# Nanobody substitutions against dephospho-CoA kinase

The target is dephospho-CoA kinase from Ignicoccus.

Target sequence: MVKLIIVTTGLPGSGKGTFAKVAEQLKIPVIVMGDIVRSEVVRRGLDLTPENIRRVALQLREEEGSIAVAKRVAEKIRGLESCAVVIDGVRSLDEVEVFRKLGKVVIISIEAPFEVRLGRVLKRGRVDDVSEEELRKRDELEISLGIDKVMRNAEIVIENVSTLQDFVDKSKRLLSELLRTYCY

Starting nanobody, numbered sequentially like the target: QVQLQESGGGLVQAGGSLRLSCAASGRTFSPNLMGWYRQAPGKERELVATISILGDTKYADSVRGRFTIARDNAKNTVYLQMNSLNPEDTAVYYCNARLKHVGLNETYDYWGQGTQVTVSS

Predicted complex (target, then binder):
């Protein structure tokens, strides 16, 4: 039975993907909220197109309320044999409260300053179409949707401002400490 | 809201030792950075030591080698072991907890009420 639920948050380019990979190396399962919507699209017999994903996300909210995806994640958590799980893509504190009913929730905000995140985005090979202005707009959109409320409610902030190896090492140390505190 | 409660201060002779404790409440887990500052009469508050949630430490030069900071994340508590105390260590010692959101360009500082440490010769 899961005892520890790690909710990750952070703005685009902060390093959530790398953190998730480190969690997987430590045998911690990762559940991505968006994968729940994609699975529902497939279950309904629909093609995985951006339009169908958006439409099904809206239908779930209309049919089952704002925590529809979180309820499905909660069901997946109940089926896990692991002591801990990482949940990626949480957009609201209401969703966090669903998970608090299942176990100990720790919100971790993975953060880097705008300039550092901009440098990473420019290096990814799609940088010709990405500008400083576009990343600011992405940040503003995520903040308008409430990601900043989740970030401000994080119990732990981990900075990703140096090398990849530095962040991997920090992530391993943090996850190992959380496992020791709550799982051993 | 984070509330910090210091304990362990008191009167001690030069050369002696004290252990300060600071318990954090009001949040479910440890702040990113915790530490100790001190303020002697007529002087400005100065850094003594800090420790990150990952255990990385920093010390003021005046206390390096004599003071050790440690934290217990499960208890949300930070400790300052003070050895080889001298009268110049006499001060009110304040616990600090800092949460820095570099991604949002925000910093939150929380302070305790202070605990008096007096070192007599």
């Amino acid at each position: 039975m899961v005892k520890l639920i790690i909710v990750t948050t952070g703005l685009p380019g902060s390093g959530k993907g790398t953190f998730a990979k480190v969690a997987e190396q430590l045998k911690i399962p990762v559940i991505v909220m968006g994968d729940i919507v994609r699975s529902e699209v497939v279950r309904r017999g629909l093609d995985l197109t951006p339009e169908n994903i958006r439409r099904v996300a809206l239908q779930l909210r209309e049919e089952e309320g704002s925590i529809a995806v979180a309820k499905r994640v909660a069901e997946k958590i109940r089926g896990l044999e692991s002591c801990a799980v990482v949940i990626d893509g949480v957009r609201s504190l209401d969703e966090v409260e669903v998970f608090r009913k299942l176990g100990k929730v720790v919100i971790i905000s993975i953060e880097a300053p705008f300039e550092v995140r901009l440098g990473r985005v420019l290096k990814r090979g799609r940088v010709d179409d990405v500008s400083e202005e576009e990343l600011r707009k992405r940040d503003e959109l995520e903040i308008s949707l409430g990601i900043d409320k989740v970030m401000r409610n994080a119990e732990i902030v981990i900075e990703n401002v140096s090398t990849l190896q530095d962040f991997v090492d920090k992530s391993k140390r943090l996850l190992s400490e959380l496992l020791r505190t709550y799982c051993y | 809201q984070v509330q910090l409660q210091e304990s362990g201060g008191g009167l001690v002779q030069a050369g002696g030792s004290l252990r300060l404790s600071c318990a954090a409440s009001g949040r479910t887990f440890s702040p990113n950075l915790m530490g100790w500052y001190r303020q002697a009469p007529g002087k400005e508050r100065e850094l003594v030591a800090t420790i990150s949630i990952l255990g990385d430490t920093k010390y003021a030069d005046s206390v390096r080698g004599r003071f050790t900071i440690a934290r217990d994340n499960a208890k949300n508590t930070v400790y300052l072991q003070m050895n080889s105390l001298n009268p110049e260590d006499t001060a009110v010692y304040y616990c600090n907890a800092r949460l820095k959101h570099v991604g949002l360009n925000e910093t939150y500082d929380y302070w305790g009420q202070g605990t008096q440490v007096t070192v007599s010769s």

All structures and binding changes here are computed predictions, not experimental observations.

## I53F/G55Y/L99F

Q: Predict the consequence of I53F/G55Y/L99F for target engagement.

A: Probably stronger engagement, making this variant the current lead. In CDR2, Ile53 packs only against target Ile156, whereas the larger Phe53 also reaches helix residues Leu174, Glu177 and Leu178. Tyr55, replacing a contactless glycine, hydrogen-bonds to target Glu177 and Arg180, and the binder's framework Asn73 also bonds to Glu177. In CDR3, Phe99 gives up leucine's packing against target Val157. Broader helix coverage plausibly explains the gain, though no substitution is tested alone.

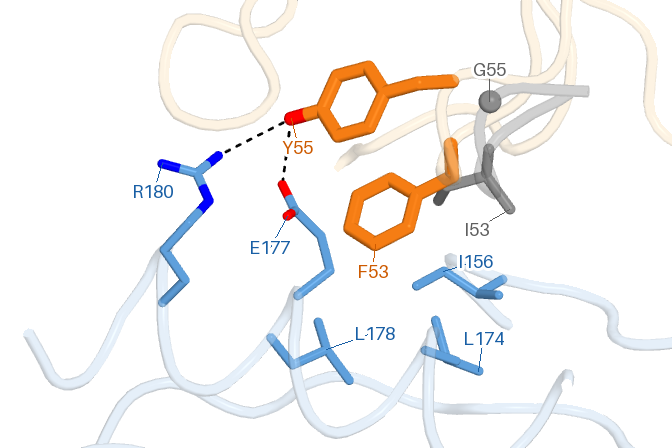
I53F/G55Y, with old side chains gray, new ones orange, and target Ile156, Leu174, Glu177, Leu178 and Arg180 blue. In every panel, a dashed line is a polar contact in that particular model; a bond that most other predictions lack is treated as absent in the text.

## P31L/N32K

Q: Judge the P31L/N32K variant: does binding drop?

A: Yes, it is predicted to drop. In CDR1, position 31 only grazes target Glu155 either way. Asn32 hydrogen-bonds to the backbone of target Val157, and Lys32 loses that bond, perhaps because a long side chain suits the exposed strand less well than a short amide.

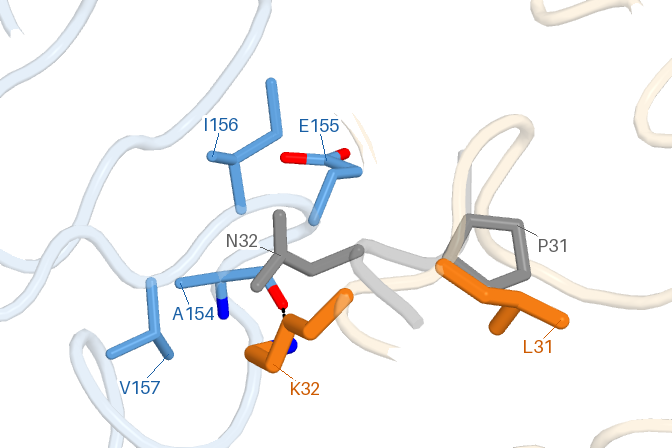
P31L/N32K beside target Ala154, Glu155, Ile156 and Val157.

## F53L/L104M

Q: Can F53L/L104M out-bind the current lead?

A: No, it is expected to fall short. Met104 keeps leucine's contacts with target Asp148, Met151 and Arg152. Leu53, however, leaves the helix and merely brushes target Ile156, while binder Tyr55 loses its bond to target Arg180. Losing the ring is the likelier cost.

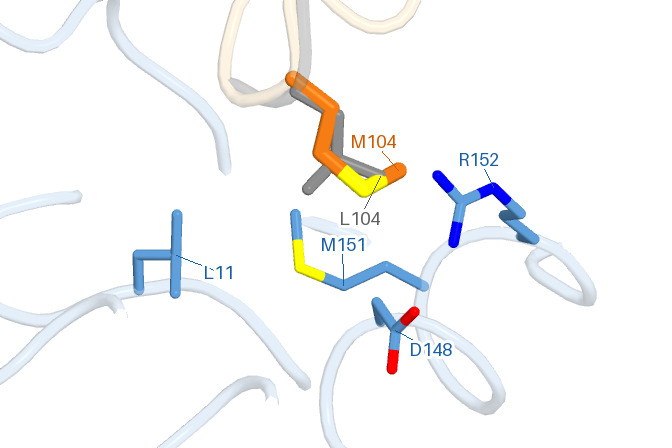
L104M beside target Asp148, Met151 and Arg152.

## L54Q/H101M

Q: Does L54Q/H101M weaken the interaction?

A: Yes, the predicted interaction weakens sharply, and no reliable complex emerges. In the current lead, Leu54 rests against target Arg173, Leu174 and Glu177, and His101 hydrogen-bonds to target Glu111. Glutamine is more polar than leucine, and methionine cannot donate histidine's bond, so either could matter.

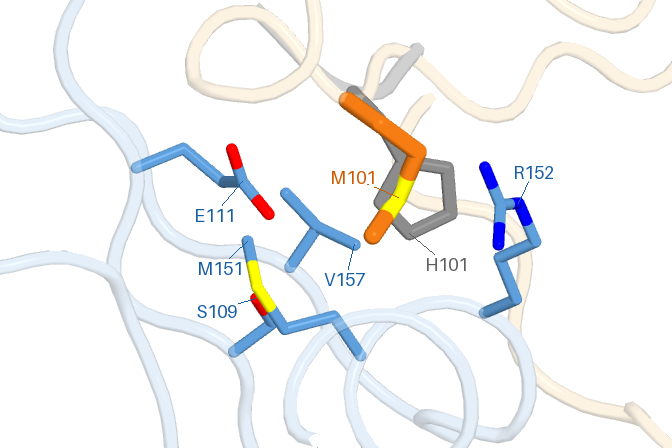
H101M near target Glu111, Arg152 and Val157.

## V102Q/Y108E

Q: Predict the direction in which V102Q/Y108E shifts affinity.

A: Downward; affinity likely drops. Gln102 keeps valine's backbone bond to target Glu111 but stops packing against Glu111 and Ala112. Glu108 loses tyrosine's hydrogen bond to the backbone of target Arg152 and forms no salt bridge in return. Binder Asn32 and Tyr55 also lose their bonds to target Val157 and Arg180, respectively.

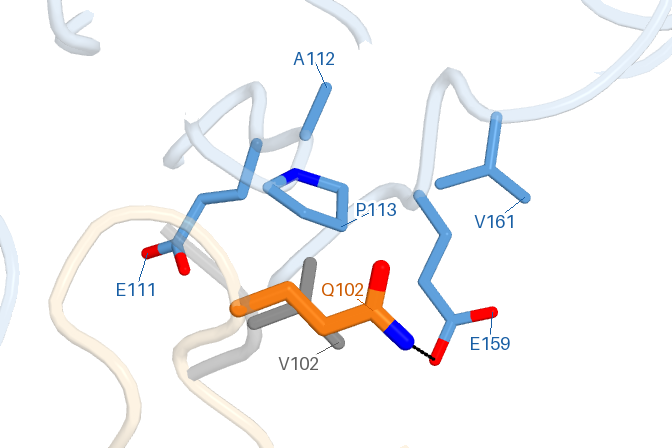
V102Q beside target Glu111, Ala112, Pro113 and Glu159.

## S30G/D56G

Q: Tighter or looser binding after S30G/D56G?

A: Neither, really, in the prediction, so the current lead stays. Position 30 remains peripheral, while Gly56 forfeits aspartate's salt bridge to target Arg173. New packing of binder Phe29 against target Leu178 and Tyr182 may offset this and other losses, or the bridge may contribute little.

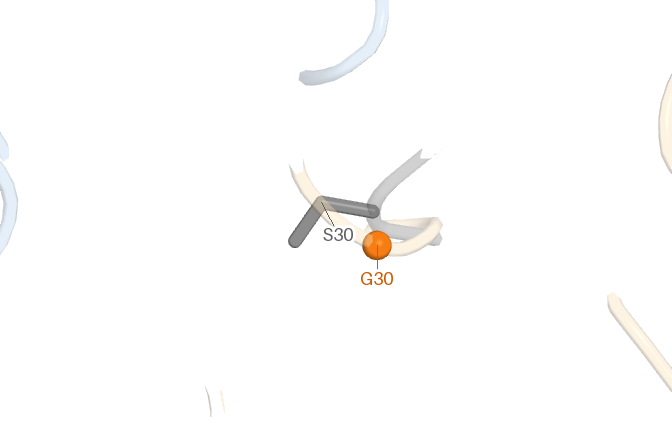
S30G, with no target residue near enough to draw.

## L54S/V102I

Q: What should L54S/V102I do to target engagement?

A: Probably weaken it. Ile102 preserves valine's contacts, but Ser54 loses both leucine's packing and its backbone bond to target Arg173. Neighbouring binder Phe53 also leaves target Leu174 and Glu177, suggesting that serine offers too little surface to seat CDR2.

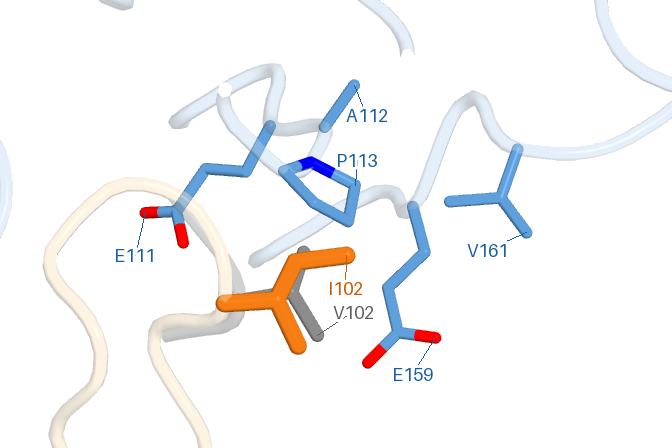
V102I beside target Glu111, Ala112, Pro113 and Glu159.

## H101F/V102L/G103V

Q: Judge H101F/V102L/G103V: does binding drop?

A: Yes, modelled binding drops. Leu102 keeps valine's contacts, and Val103 adds packing against target Leu11, Glu111 and Met151. Phe101 lies against target Arg152 and Val157 but cannot make histidine's bond to Glu111, and binder Asn32 loses its bond to Val157. Extra nonpolar contact apparently fails to repay those losses.

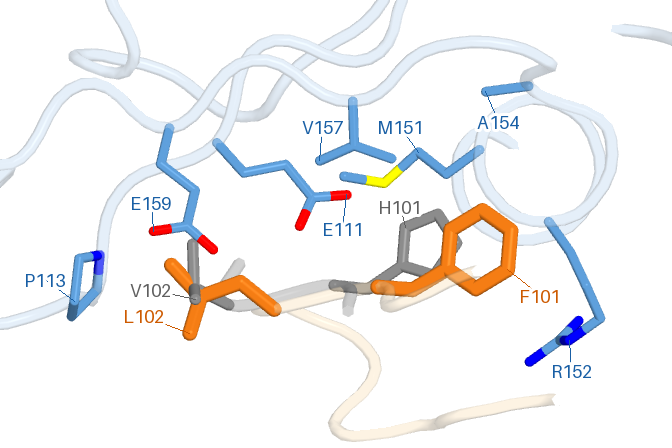
H101F/V102L near target Glu111, Pro113, Arg152 and Val157.

## F29I/L54D/G103L

Q: Can F29I/L54D/G103L out-bind the current lead?

A: No, it is predicted to fall far short, with no trustworthy placement. Phe29 has little contact to lose. Asp54 might put negative charge near target Leu174 and Glu177, and Leu103 might crowd the spot where glycine's backbone bonds to target Glu111.

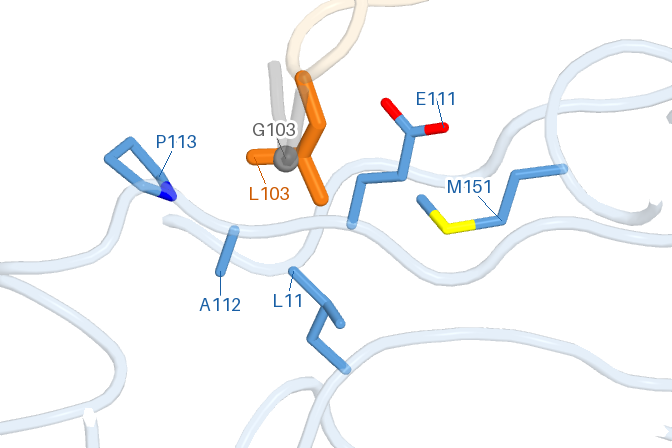
G103L near target Leu11, Glu111 and Met151.

## L104V/E106D/Y108L

Q: Does L104V/E106D/Y108L weaken the interaction?

A: Yes, according to the prediction. Asp106 keeps glutamate's salt bridge to target Arg152, but Leu108 lacks the hydroxyl for tyrosine's bond. Val104 holds only target Met151, losing Asp148 and Arg152. Reach seems to matter along this helix.

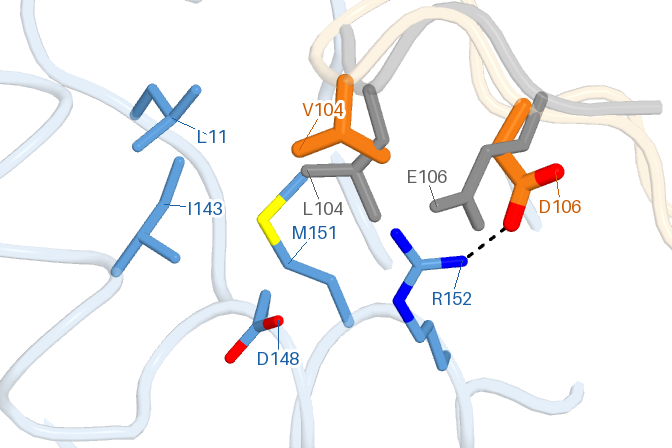
L104V/E106D beside target Asp148, Met151 and Arg152.

## T28V/G103A

Q: Which way does T28V/G103A shift affinity?

A: Upward; affinity likely rises, and this variant becomes the current lead. Val28 packs against target Glu155 as threonine does. Ala103 keeps the backbone bond to target Glu111 and adds packing there, while binder Phe29 gains target Tyr182. A methyl group may fill a small gap and steady CDR3, although the two substitutions are not separated.

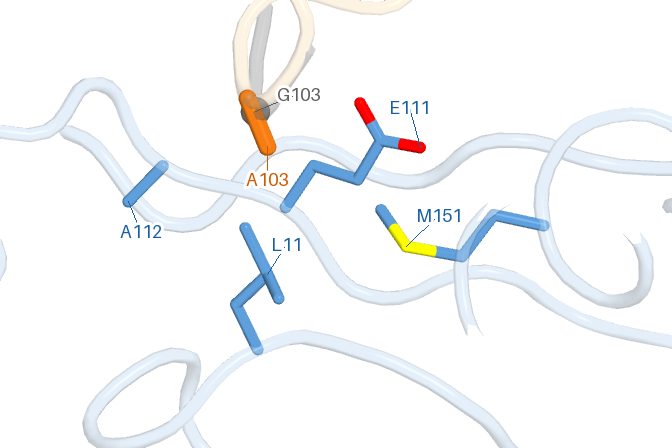
G103A beside target Leu11, Glu111, Ala112 and Met151.

## S30E/A103R/L104I

Q: Tighter or looser binding after S30E/A103R/L104I?

A: Much looser, by prediction, with no dependable binding position. Arg103 may be too bulky for alanine's place against target Glu111, despite the complementary charge. Glu30 could repel target Glu155, and Ile104 reshapes a well-packed side chain. These explanations remain conjecture.

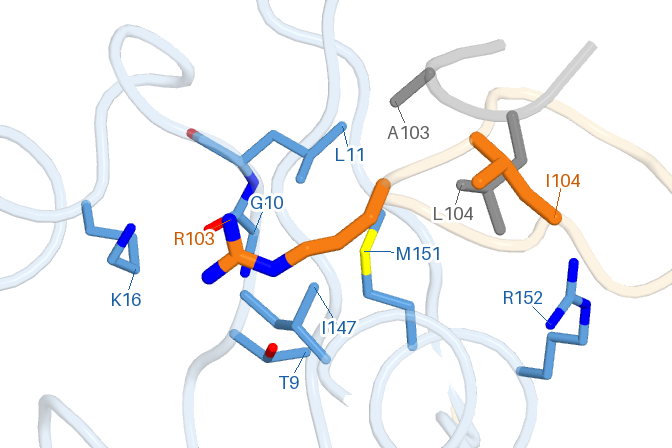
A103R/L104I laid onto the earlier design's pose, near target Leu11, Lys16, Met151 and Arg152.

## S30H/L54F/Y108K

Q: Predict how S30H/L54F/Y108K affects target engagement.

A: Probably weaker engagement. His30 improves on serine's glancing contact, bonding backbone to backbone with target Glu155. But Phe54 loses the backbone bond to target Arg173, and binder Phe53 leaves target Ile156. Lys108 abandons tyrosine's hold on target Arg152, possibly through charge repulsion.

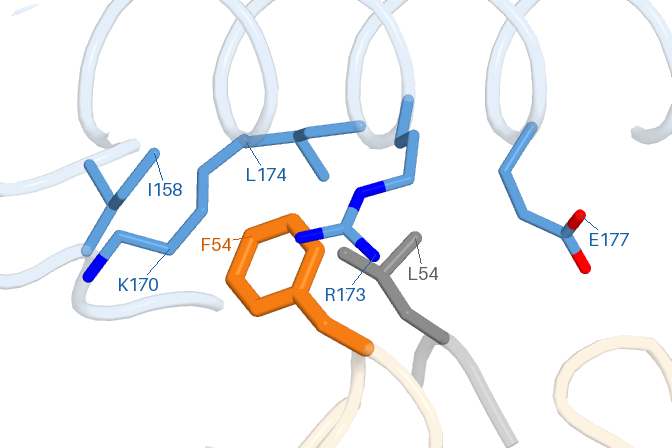
L54F beside target Lys170, Arg173, Leu174 and Glu177.

## F29L/L54T

Q: Judge F29L/L54T: does binding drop?

A: No, predicted binding climbs, and both substitutions enter the current lead. Thr54 keeps the backbone bond to target Arg173 and packs against Arg173 and Leu174, though no longer Glu177. Leu29 loses target Tyr182 and only skims Lys104. Both residues touch less, so the contacts do not explain the gain.

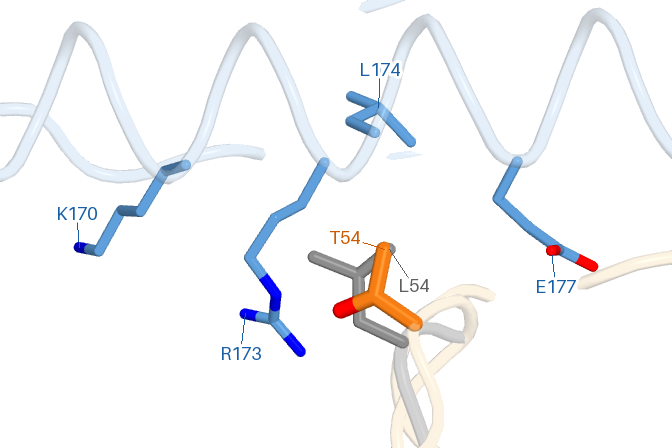
L54T beside target Arg173, Leu174 and Glu177.

## F53V/T54L/Y55R

Q: Can F53V/T54L/Y55R out-bind the current lead?

A: No, it is expected to fall far short. Leu54 matches threonine's contacts, but Val53 retains only target Ile156, again suggesting that the helix needs the ring. Arg55 replaces tyrosine's hydrogen bonds with a salt bridge to target Glu177, while bringing positive charge close to target Arg180.

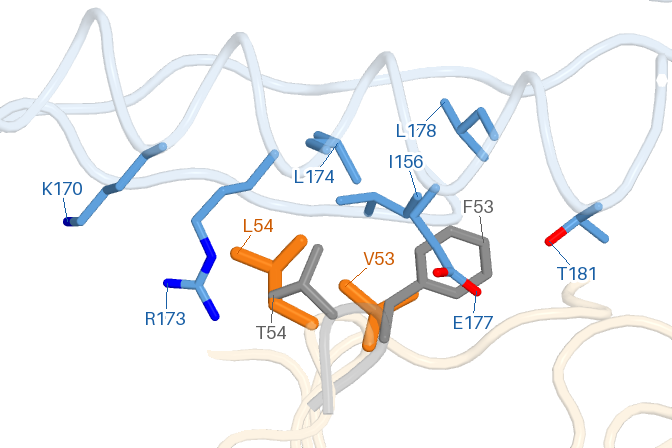
F53V/T54L near target Ile156, Arg173, Leu174 and Leu178.

## P31H/T54H

Q: Does P31H/T54H weaken the interaction?

A: Yes, the modelled interaction weakens greatly. His31 gains a bond to the backbone of target Val157, but His54 loses threonine's bond and packing, barely reaching target Arg173. Binder Val28 and Asn32 lose contacts with target Glu155, and binder Arg27 loses its salt bridge to target Glu97, suggesting a shifted nanobody.

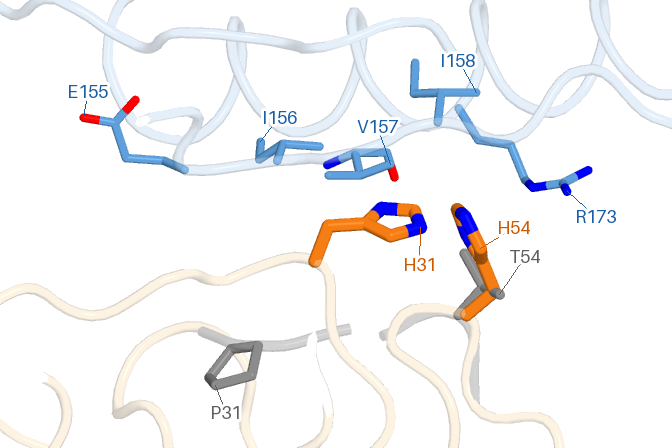
P31H/T54H near target Glu155, Val157 and Arg173, with the old binder laid onto the new pose.

## T54M/F99I

Q: In which direction does T54M/F99I shift affinity?

A: Downward; affinity likely drops. Met54 keeps threonine's contacts and adds target Glu177. Ile99 loses phenylalanine's packing against target Glu155, only grazing Ala154 and Val157. That loss, or methionine's flexibility, could be responsible.

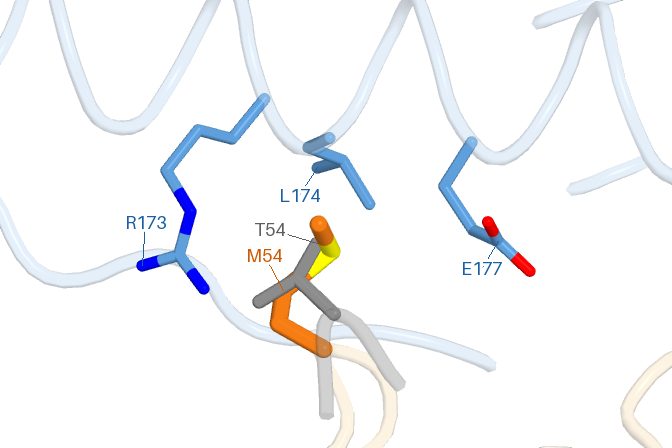
T54M beside target Arg173, Leu174 and Glu177.

## N32V/Y108E

Q: Tighter or looser binding after N32V/Y108E?

A: Much looser, the model predicts. Val32 packs against target Ile156 and Val157 but loses asparagine's bonds to the Glu155 and Val157 backbones. Glu108 again gives up the bond to target Arg152. Packing seems a poor replacement for these directional contacts.

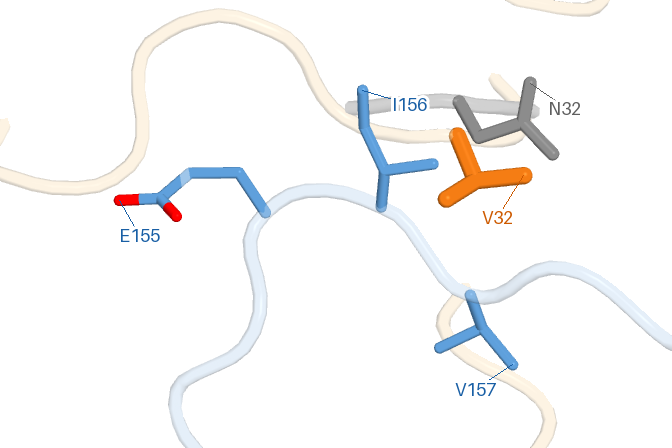
N32V beside target Glu155, Ile156 and Val157.

## What this target wants

The best design carries T28V/F29L/I53F/L54T/G55Y/L99F/G103A and is predicted to bind far better than the start, with a confidently modelled interface.

Final sequence: QVQLQESGGGLVQAGGSLRLSCAASGRVLSPNLMGWYRQAPGKERELVATISFTYDTKYADSVRGRFTIARDNAKNTVYLQMNSLNPEDTAVYYCNARFKHVALNETYDYWGQGTQVTVSS

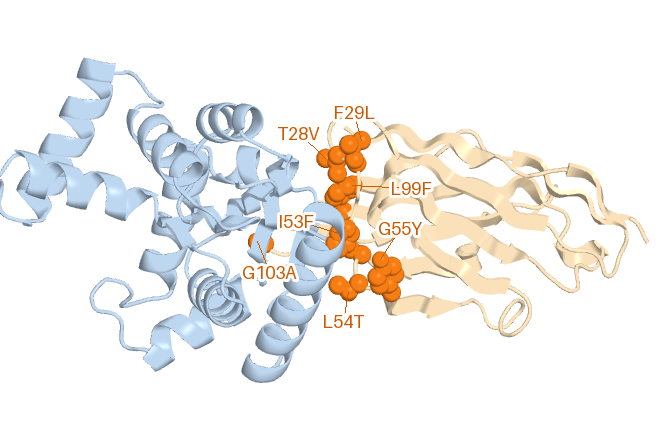
The final complex, with target pale blue, binder pale orange and changed side chains as orange spheres.

In CDR2, the predictions favor aromatic Phe53 against target Ile156, Leu174 and Leu178, and Tyr55 bonding to Glu177 and Arg180. Binder position 54 appears to suit threonine or leucine, with its backbone bonded to target Arg173, while Asp56 seems dispensable. In CDR1, they favor Asn32's short amide against the target's strand backbone.

In CDR3, they favor Phe99 against target Glu155, and a hydrogen-bonding His101, nonpolar Val102 and small Ala103 around target Glu111. Leu104, acidic Glu106 and Tyr108 hold the helix around target Arg152.

The predictions discourage shrinking binder positions 53 or 104, placing rings or strongly polar residues at 54, adding bulk at 103, and sacrificing hydrogen bonds at 32, 55, 101 or 108. Because every variant combines substitutions, each preference remains an inference.